Learning what an antibody needs to grip a helical face of an ESAT-6-like protein

The target is an ESAT-6-like protein from bacteria, a member of a family of small, largely helical proteins; the sequence here may be one domain of it. The binder is an antibody Fv, made of a VH and a VL chain. Every structure and every outcome below is computed, the labels resting on how interfaces score in predicted structures, and nothing has been measured.

Target sequence: MSYDVIKLDYELADEMVATFQQGVEQLQDTMQEMQQIANMLEEGALLGQGGQAFTEAIRNKLAPALSRLTDKFQELAEDVKAAKQYMMEADRESKAQFGN
Starting design, VH and VL: VH: DVQLQESGPSLVKPSQTLSLTCSVTGDSITRRGWSWIRKFPGNRLEYMGYVYLNGIPYYNPSLKSRISITRDTSKNQYYLDLNSVTTEDTATYYCANVNLRYWGQGTLVTVSA VL: DIVLTQSPATLSVTPGNSVSLSCRASQSVDDNLHWYQQKSHESPRLLIKAASTLLSGIPSRFSGSGSGTDFTLSINSVETEDFGMYFCQQDDDFPFTFGGGTKLEIK

Predicted starting complex, target first:
């Protein structure tokens, strides 16, 4: 077991965290785009029950779903960070045990 | 670790605006959605509304446009404004993230003449 | 709005015994149902997420089950620190709503 192998695992963990964080940014963009469409429908583009139904679906169902998914991505990023910390402690303990 | 702290007045007169601040530490306010919850006497909880990561707010219709949730990203704070309060708005107010994993300690606000 | 009905309103139990708390939704919330504990003078604490997922740091004597409209929080071998209020909460449909609570008290 070399430092190169340990360093590679840490770099992979950092890449996974960055990927989940990029996913959160994409979810923010999606939410904003859906809200912009809802605003356009309410303010003039398609008035009436169809536009109102779309805006209610965004508020009542879609925004909650995107919020839960955002939370899940953040939780996964936190889990990877915790796993990285655990690997760092295990490596330190292994080094102390063998006198490296 | 994410930590939240409510601040604001403990006594508000009827017809005034109840204004509370939540100070967030341990993460940037733009990385999560944030909410306000209140607990009435008698243990009834109400989800008042939230602001998503991009600042778009969603409000409980029961508050009928009396509510405003805003944020100041430079101070890492977000705010509750509840206008035209009555004694029925007496409650303990909590700030929290949207999924209610992180909570402030709560602040009792009494609406009384 | 989705109404969450918790039963019983009060549950008296001797420490060491097991209990189950019920939460019924007025329409399906899939698994988007969460359980909180609130002790006197404390903020609510999330115990169970998404019907059955135990949060890190919560004792394994807590478990959740159910989907759709009928949900159960189970506490195996209640300890004295478990007494307090328990709430269910849904985030399937906005506005998000809470149940009325179950008070768990010493018998």
């Amino acid at each position: 077991m070399s430092y190169d192998v340990i360093k590679l695992d840490y770099e992979l963990a950092d890449e996974m965290v960055a990927t989940f964080q990029q996913g959160v940014e994409q979810l923010q963009d999606t939410m904003q785009e859906m809200q912009q469409i809802a605003n356009m429908l309410e303010e003039g583009a398609l008035l009436g029950q169809g536009g109102q139904a779309f805006t209610e679906a965004i508020r009542n169902k879609l925004a909650p779903a995107l919020s839960r998914l955002t939370d899940k991505f953040q939780e996964l990023a936190e889990d990877v960070k915790a796993a990285k910390q655990y690997m760092m402690e295990a490596d330190r303990e292994s080094k102390a045990q063998f006198g490296n | 670790d994410v930590q939240l702290q409510e601040s604001g007045p403990s006594l508000v007169k009827p017809s005034q605006t109840l204004s509370l601040t939540c100070s967030v530490t341990g993460d940037s306010i733009t990385r999560r959605g944030w909410s306000w919850i209140r607990k009435f006497p008698g243990n009834r909880l109400e989800y008042m509304g939230y602001v998503y990561l991009n600042g778009i707010p969603y409000y409980n219709p029961s508050l009928k446009s009396r509510i405003s949730i805003t944020r100041d990203t430079s101070k890492n704070q977000y705010y509750l404004d509840l206008n035209s309060v009555t004694t029925e708005d007496t409650a303990t107010y909590y700030c929290a993230n949207v999924n209610l994993r992180y909570w402030g300690q709560g602040t009792l606000v009494t609406v009384s003449a | 709005d989705i109404v969450l009905t918790q039963s019983p309103a009060t549950l008296s139990v001797t420490p060491g015994n097991s209990v189950s708390l019920s939460c019924r939704a007025s329409q399906s919330v899939d698994d988007n149902l969460h359980w909180y504990q609130q002790k006197s003078h404390e903020s609510p604490r999330l115990l169970i997420k998404a019907a059955s997922t135990l949060l890190s740091g919560i004792p394994s004597r807590f478990s959740g089950s159910g989907s759709g409209t009928d949900f159960t929080l189970s506490i195996n071998s209640v300890e004295t620190e478990d007494f307090g209020m328990y709430f269910c909460q849904q985030d399937d449909d906005f506005p998000f709503t809470f149940g009325g609570g179950t008070k768990l008290e010493i018998k």

Residues are counted sequentially along each chain, not by an antibody numbering scheme. The modelled site lies on target helices. One stretch runs from Val24 to Gln35, offering Leu27, Gln28 and Met31. The other runs from Arg59 to Glu75, mixing small or greasy residues (Ala63, Pro64, Leu66) with polar and charged ones (Lys61, Ser67, Arg68, Asp71, Gln74).

In the starting model, CDR-H2 of VH covers the first stretch and part of the second, through Tyr52, Leu53, Ile56 and Tyr58. CDR-L3 of VL lies along the second: Asp92 forms a salt bridge with target Lys61, Phe94 shares a backbone-to-backbone hydrogen bond with target Asn60, and Phe96 rests against target Pro64. Each mutant below is compared with the baseline, the best design so far.

1. The first mutant carries three VH changes: tyrosine 52 to arginine and isoleucine 56 to glutamine in CDR-H2, and asparagine 99 to tyrosine in CDR-H3. Together they are predicted to be strongly damaging, and the baseline stands. In the baseline, Tyr52 lies against target Gln28, Met31 and Ser67 and hydrogen-bonds to Thr70; Ile56 touches target Gln35; Asn99 hydrogen-bonds to target Asp71. The mutant cannot be placed with confidence, so its new contacts cannot be read. Two of the changes put charge or polarity where uncharged, largely hydrophobic side chains sat, which may contribute, but the three cannot be separated.

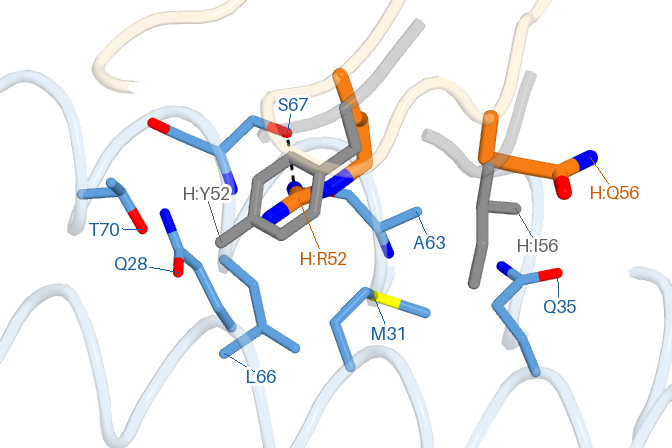
Close-up of VH tyrosine 52 to arginine and isoleucine 56 to glutamine, old side chains gray, new ones orange and target residues blue, including Gln28, Met31, Gln35 and Thr70. In every panel, a dashed line is a polar contact in that particular model; a bond that most other predictions lack is treated as absent in the text.

2. Next comes a single VH change in CDR-H2, tyrosine 50 to lysine. It underperforms in silico by a wide margin, so the baseline is kept. Tyr50 makes only light contact with target Ala63, Pro64 and Ser67, yet with lysine the model no longer settles on a trustworthy arrangement. A likely reason is that a charged chain suits these small, uncharged neighbors less well than an aromatic ring does.

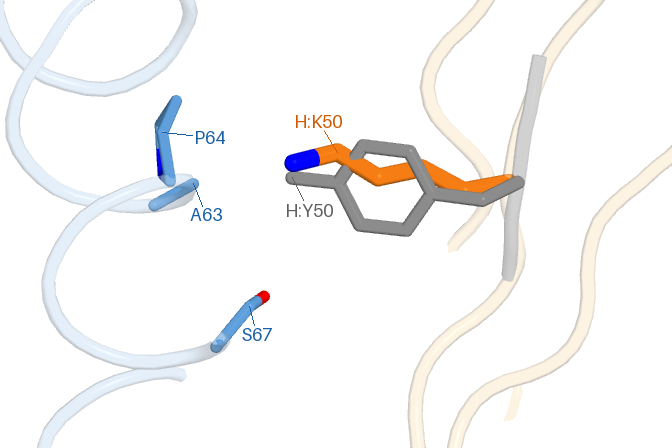
Close-up of VH tyrosine 50 to lysine, laid onto the earlier design's pose, with target Ala63, Pro64 and Ser67.

3. This mutant combines VH arginine 101 to glycine in CDR-H3 with two VL changes in CDR-L3, aspartate 92 to threonine and phenylalanine 94 to isoleucine. The set is disfavored by the calculation, and the baseline remains. Arg101 only grazes target Glu78, and Gly101 has no lasting contact. Asp92 gives up its salt bridge with target Lys61, since threonine has no charge and touches its neighbors weakly. Ile94 keeps the backbone hydrogen bond to target Asn60 and also reaches Pro64. The lost charge pair is a plausible cause, though the mutant does not isolate it.

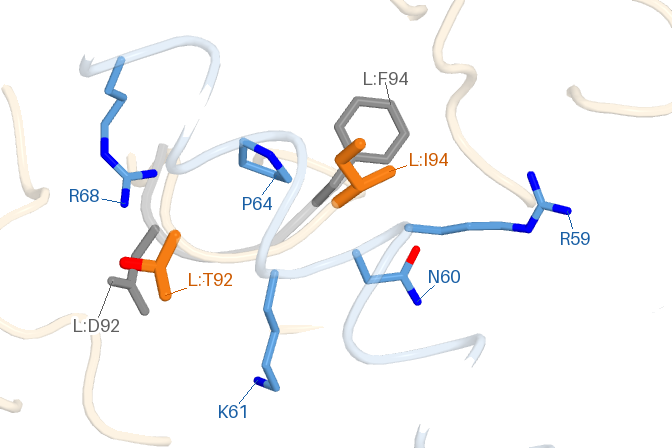
Close-up of VL aspartate 92 to threonine and phenylalanine 94 to isoleucine, with target residues including Asn60, Lys61 and Pro64.

4. Here VL phenylalanine 94, in CDR-L3, changes alone to glycine. The change is computed to be highly unfavorable, leaving the baseline in place. Phe94 combines its backbone hydrogen bond to target Asn60 with side-chain contact on the same residue. Glycine has no side chain to offer, and the complex is no longer modelled with confidence. The likely lesson is that this position needs some bulk against the target.

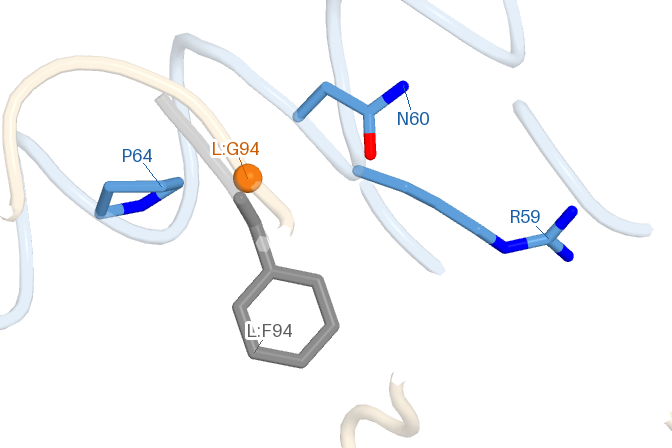
Close-up of VL phenylalanine 94 to glycine, with target Arg59, Asn60 and Pro64.

5. Three changes arrive together: VH leucine 53 to glycine and tyrosine 58 to isoleucine, both in CDR-H2, and VL phenylalanine 94 to leucine in CDR-L3. The combination is expected to reduce affinity, and the baseline is unchanged. Leu53 rests on target Gln28 and Thr70, whereas Gly53 scarcely meets Gln28. Tyr58 contacts target Met31 and Ala63 and hydrogen-bonds to Gln35; Ile58 keeps only a faint touch on Ala63. VL Leu94 holds the Asn60 hydrogen bond and adds Pro64. New contacts elsewhere, including a salt bridge from VL Asp91 to target Arg68, do not make up the difference. Thinner CDR-H2 contact probably matters, but the blame cannot be divided.

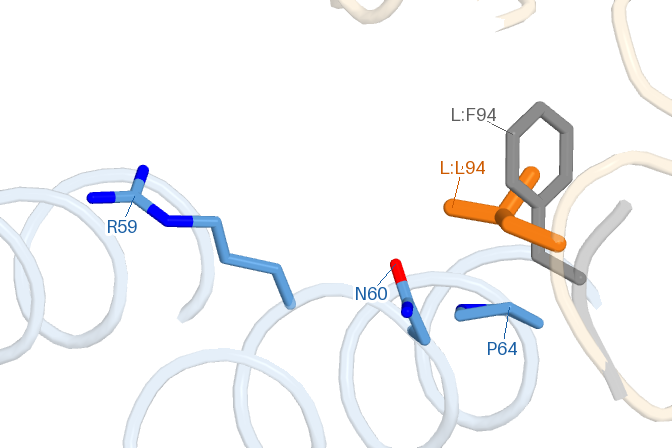
Close-up of VL phenylalanine 94 to leucine, with target Arg59, Asn60 and Pro64.

6. A single VL change in CDR-L3 follows, aspartate 93 to glutamate. It is predicted to be advantageous, and the mutant becomes the new baseline. Asp93 sits against target Lys61; Glu93 contacts both Lys61 and Asn60. The two side chains carry the same negative charge, but glutamate is longer, so the gain may come from extra reach while an acid stays beside a basic lysine.

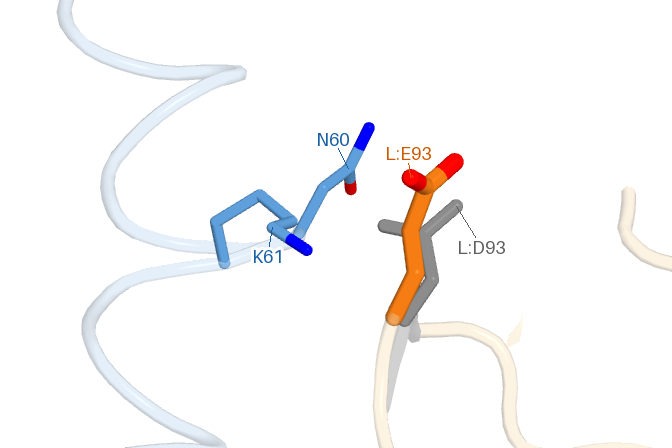
Close-up of VL aspartate 93 to glutamate, with target Asn60 and Lys61.

7. With VL Glu93 in place, VH arginine 31 in CDR-H1 changes to serine. The change is predicted to be tolerated, with affinity about level, so the baseline is retained. Arg31 uses its backbone to hydrogen-bond target Gln74, while its side chain forms a salt bridge with Glu78 and lies near the like-charged Lys81. Ser31 keeps the backbone bond, and neighboring VH Arg32 takes up the salt bridge with Glu78. That replacement may explain why so little is lost.

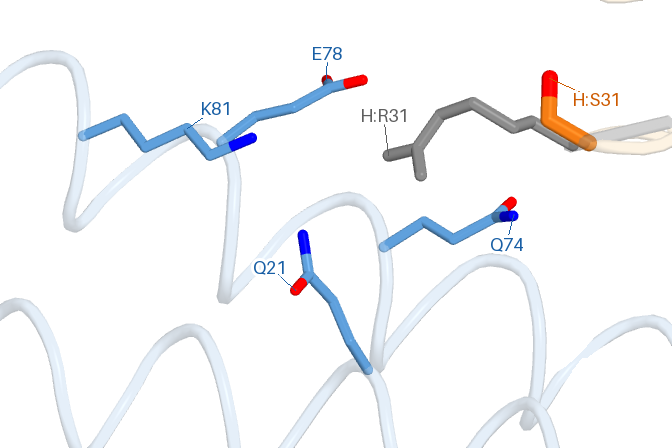
Close-up of VH arginine 31 to serine, with target residues including Gln74, Glu78 and Lys81.

8. VL phenylalanine 96, in CDR-L3, changes to tryptophan. This mutant underperforms in silico, and the baseline holds. Trp96 still lies on target Pro64 and adds Arg68, while VH Tyr50 gains a hydrogen bond to Ser67. Against that, VH Asn54 loses its hydrogen bond to the backbone of target Gln28, and VH Ile56 leaves Met31 and Gln32. The bulkier ring may cost contact elsewhere, although this mix of gains and losses does not settle the matter.

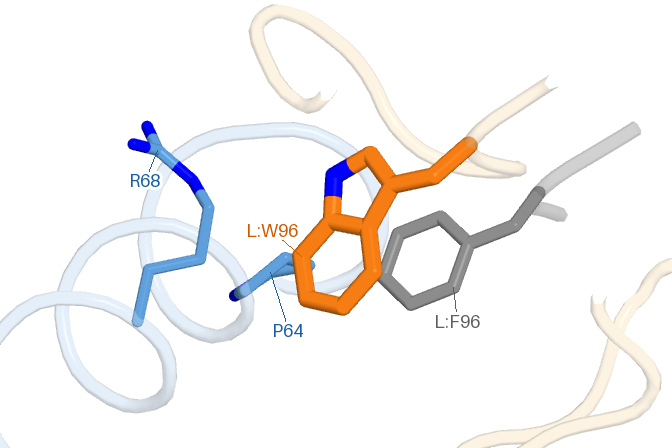
Close-up of VL phenylalanine 96 to tryptophan, with target Pro64 and Arg68.

9. VH tyrosine 58, in CDR-H2, changes alone to leucine. The calculation finds it unfavorable, and the baseline stays. Tyr58 touches target Met31, Arg59 and Ala63 and hydrogen-bonds to Gln35. Leu58 manages only a slight contact with Arg59, and VL Phe94 also loses its hold on Arg59. VH Tyr50 gains a hydrogen bond to Ser67, apparently not enough to compensate. Leucine has no polar group with which to replace the bond to Gln35, a probable part of the cost in this setting.

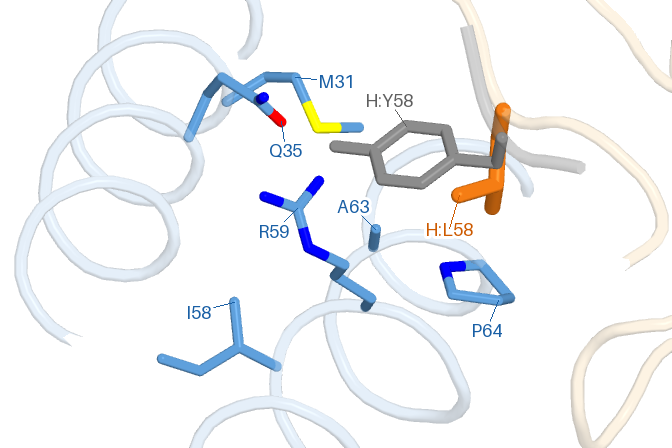
Close-up of VH tyrosine 58 to leucine, with target residues including Met31, Gln35, Arg59 and Ala63.

10. VH tyrosine 52, also in CDR-H2, changes to aspartate. Predicted affinity hardly moves, and the baseline is not replaced. That is surprising from the contacts: Tyr52 covers target Gln28, Met31 and Ser67 and hydrogen-bonds to Thr70, while Asp52 merely brushes Met31. VH Ile56 and Tyr58 also lose contact with Met31, and the one gain is VH Asn54 settling against Gln28. The contacts do not explain why this mutant holds level.

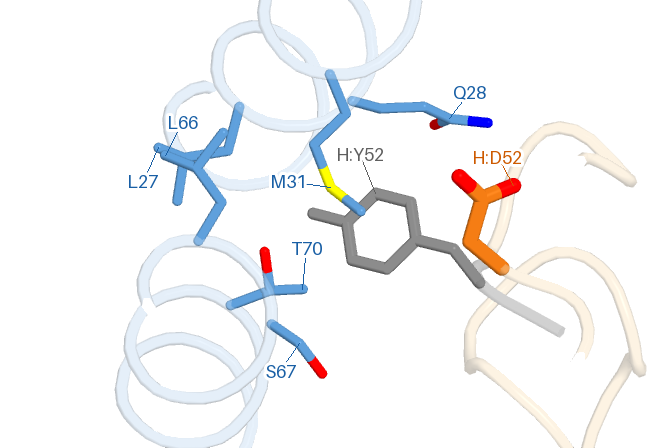
Close-up of VH tyrosine 52 to aspartate, with target residues including Gln28, Met31, Ser67 and Thr70.

11. Another triple mutant pairs VH isoleucine 56 to glutamine in CDR-H2 with VL aspartate 92 to phenylalanine and phenylalanine 94 to isoleucine in CDR-L3. As a set, the changes are computed to be unfavorable, and the baseline stands. Gln56 keeps target Gln35 but loses Met31 and Gln32. Phe92 cannot form the salt bridge with Lys61 and makes only weak contacts. Ile94 retains the Asn60 hydrogen bond and trades Arg59 for Pro64. Losing the negative charge beside Lys61 is a reasonable suspect, not an isolated cause.

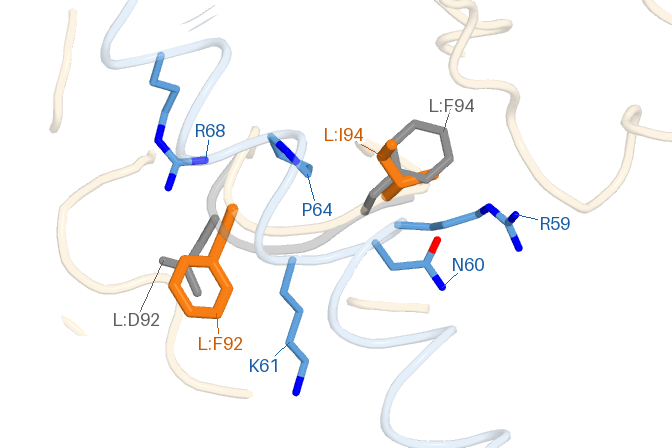
Close-up of VL aspartate 92 to phenylalanine and phenylalanine 94 to isoleucine, with target residues including Arg59, Asn60, Lys61 and Pro64.

12. The changes here are VH asparagine 54 to proline in CDR-H2, VH valine 98 to serine in CDR-H3, and VL phenylalanine 94 to leucine in CDR-L3. Together they are expected to reduce affinity sharply, so the baseline remains. Asn54 hydrogen-bonds to the backbone of target Gln28 through its side chain; proline's side chain cannot do so and rests on Gln32 instead. VH Tyr52 also loses Ser67 and its bond to Thr70. Ser98 adds only a trace of contact, and VL Leu94 keeps the Asn60 bond. The damage may center on CDR-H2, but the three changes are not separated.

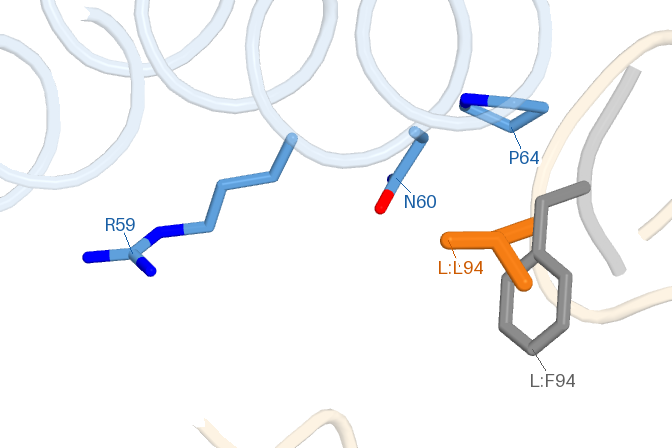
Close-up of VL phenylalanine 94 to leucine, with target Arg59, Asn60 and Pro64.

13. VH arginine 31 in CDR-H1 changes again, now to histidine. The mutant is predicted to perform about as well as the baseline, which is kept. The backbone hydrogen bond to target Gln74 persists, and VH Arg32 again supplies the salt bridge with Glu78 that Arg31 gives up. As with serine, the side chain at 31 seems replaceable because a neighbor can cover its charge pairing.

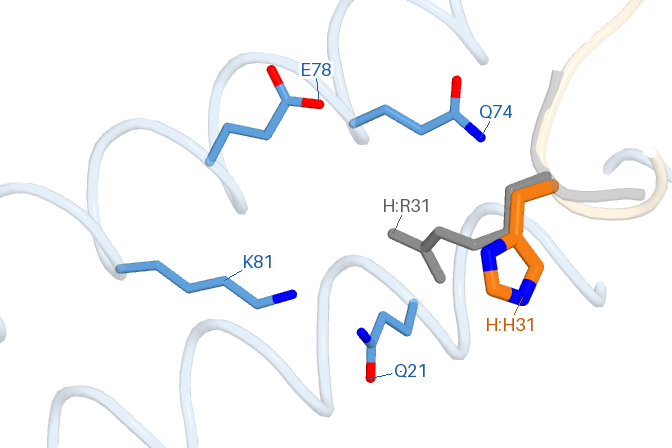
Close-up of VH arginine 31 to histidine, with target residues including Gln74, Glu78 and Lys81.

14. VL aspartate 92, in CDR-L3, changes alone to glycine. This is predicted to be severely damaging, and the baseline is untouched. The salt bridge with target Lys61 disappears, leaving Gly92 with faint contacts to Asn60 and Arg68. New VH bonds, from Arg32 to Glu78 and from Asn99 to Glu75, do not rescue the mutant. Since nothing else is altered, the result supports a real need for aspartate here, most simply because its negative charge answers the lysine.

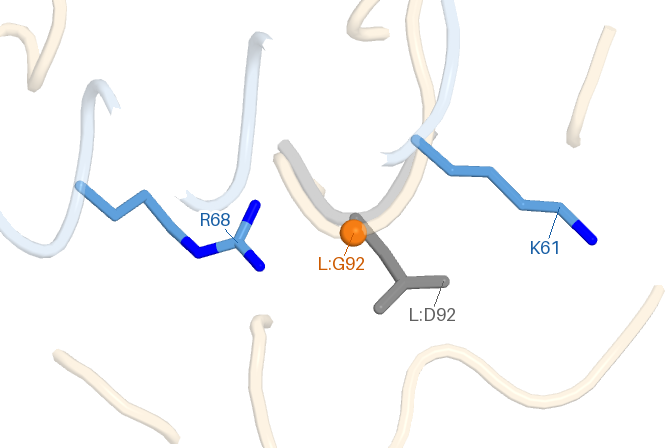
Close-up of VL aspartate 92 to glycine, with target Lys61 and Arg68.

15. Three VH changes come next: arginine 32 to lysine in CDR-H1, with valine 98 to serine and asparagine 99 to glutamine in CDR-H3. The set is predicted to be tolerated, neither gaining nor losing appreciably, and the baseline continues. Arg32 has only slight contact with target Gln74, and Lys32 has none that lasts. Ser98 grazes Ser67. Gln99 still lies against Asp71 but moves its hydrogen bond from Asp71 to Ser67. One polar side chain replacing another at 99 may help keep the balance.

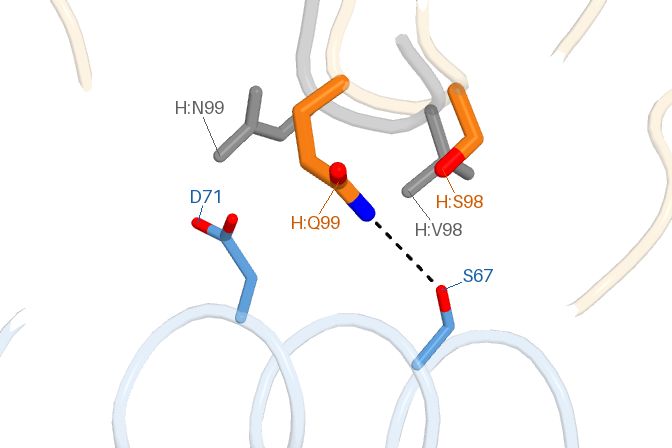
Close-up of VH valine 98 to serine and asparagine 99 to glutamine, with target Ser67 and Asp71.

16. This mutant joins VH arginine 31 to serine in CDR-H1, VH tyrosine 58 to leucine in CDR-H2, and VL phenylalanine 94 to methionine in CDR-L3. It outperforms the baseline in silico and replaces it. Ser31 keeps its backbone bond to target Gln74. Leu58 now rests on Met31 and Ala63, though the bond to Gln35 is gone. Met94 preserves both the backbone bond and the side-chain contact with Asn60, and VH Tyr50 gains contact with Ser67 and a hydrogen bond to it. Serine 31 alone was neutral and leucine 58 alone was unfavorable, so the benefit seems to depend on the combination; methionine 94 has not been tested by itself.

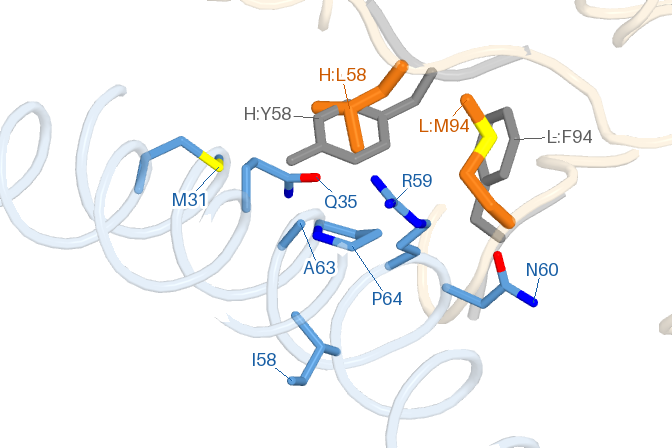
Close-up of VH tyrosine 58 to leucine and VL phenylalanine 94 to methionine, with target residues including Met31, Gln35, Asn60 and Ala63.

17. From this new baseline, VL methionine 94 in CDR-L3 changes to proline. The calculation strongly disfavors it, and the baseline is kept. Met94 joins target Asn60 through both backbone and side chain, but the proline mutant yields no reliable placement. Proline's ring restricts the backbone, which may be hard to reconcile with a position that bonds through its backbone.

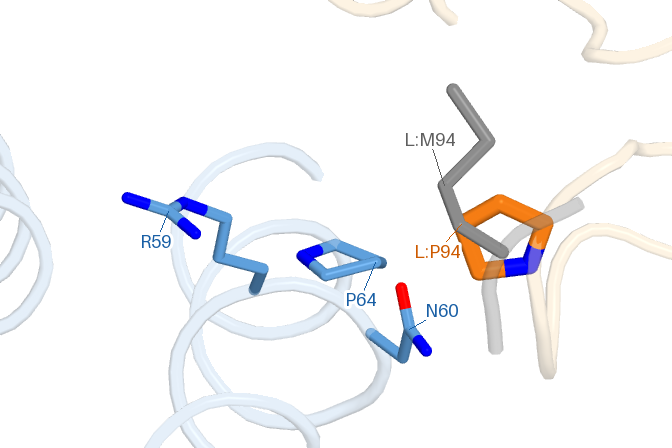
Close-up of VL methionine 94 to proline, with target Arg59, Asn60 and Pro64.

The best design overall is therefore the mutant with VH Ser31 and Leu58 and VL Glu93 and Met94. It is computed to be far more favorable than the starting design, with moderate confidence in its modelled interface.

Final design, VH and VL: VH: DVQLQESGPSLVKPSQTLSLTCSVTGDSITSRGWSWIRKFPGNRLEYMGYVYLNGIPLYNPSLKSRISITRDTSKNQYYLDLNSVTTEDTATYYCANVNLRYWGQGTLVTVSA VL: DIVLTQSPATLSVTPGNSVSLSCRASQSVDDNLHWYQQKSHESPRLLIKAASTLLSGIPSRFSGSGSGTDFTLSINSVETEDFGMYFCQQDDEMPFTFGGGTKLEIK

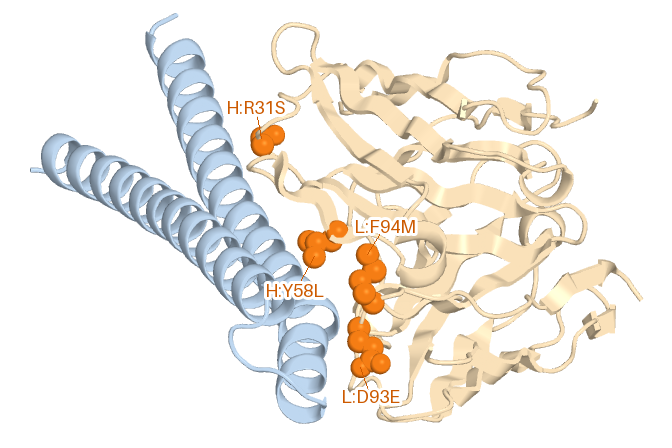
The whole final complex, target pale blue and binder pale orange, with side chains that differ from the start shown as orange spheres.

What does this target want from a binder? The predictions favor acids in CDR-L3 facing target Lys61. Aspartate at VL 92 is the clearest case: glycine alone is strongly disfavored, and threonine and phenylalanine appear only in losing combinations. At VL 93, glutamate is preferred to aspartate.

VL 94 calls for a side chain with bulk and a backbone free to bond with target Asn60. Glycine and proline are both strongly disfavored on their own. Methionine belongs to the best design, while isoleucine and leucine keep the bond but occur only in losing sets, so their own effects remain open. At VL 96, phenylalanine against target Pro64 is favored over tryptophan.

On VH, tyrosine at 50 is strongly preferred to lysine beside Ala63, Pro64 and Ser67. Position 58 depends on context: leucine loses alone but belongs to the winning combination, where it contacts Met31 and Ala63. Leucine 53, asparagine 54 and isoleucine 56 make useful-looking contacts around Gln28 and Met31, and every set altering them loses, but none was changed alone. Position 52 is less clear, since aspartate is tolerated despite its lost contacts and arginine appears only in a failed set.

VH 31 has room to vary, because serine and histidine both keep the backbone bond to Gln74. The predictions thus favor protecting the acids near Lys61 and the backbone bond to Asn60, avoiding glycine or proline at VL 94 and lysine at VH 50, and testing combinations as well as single changes.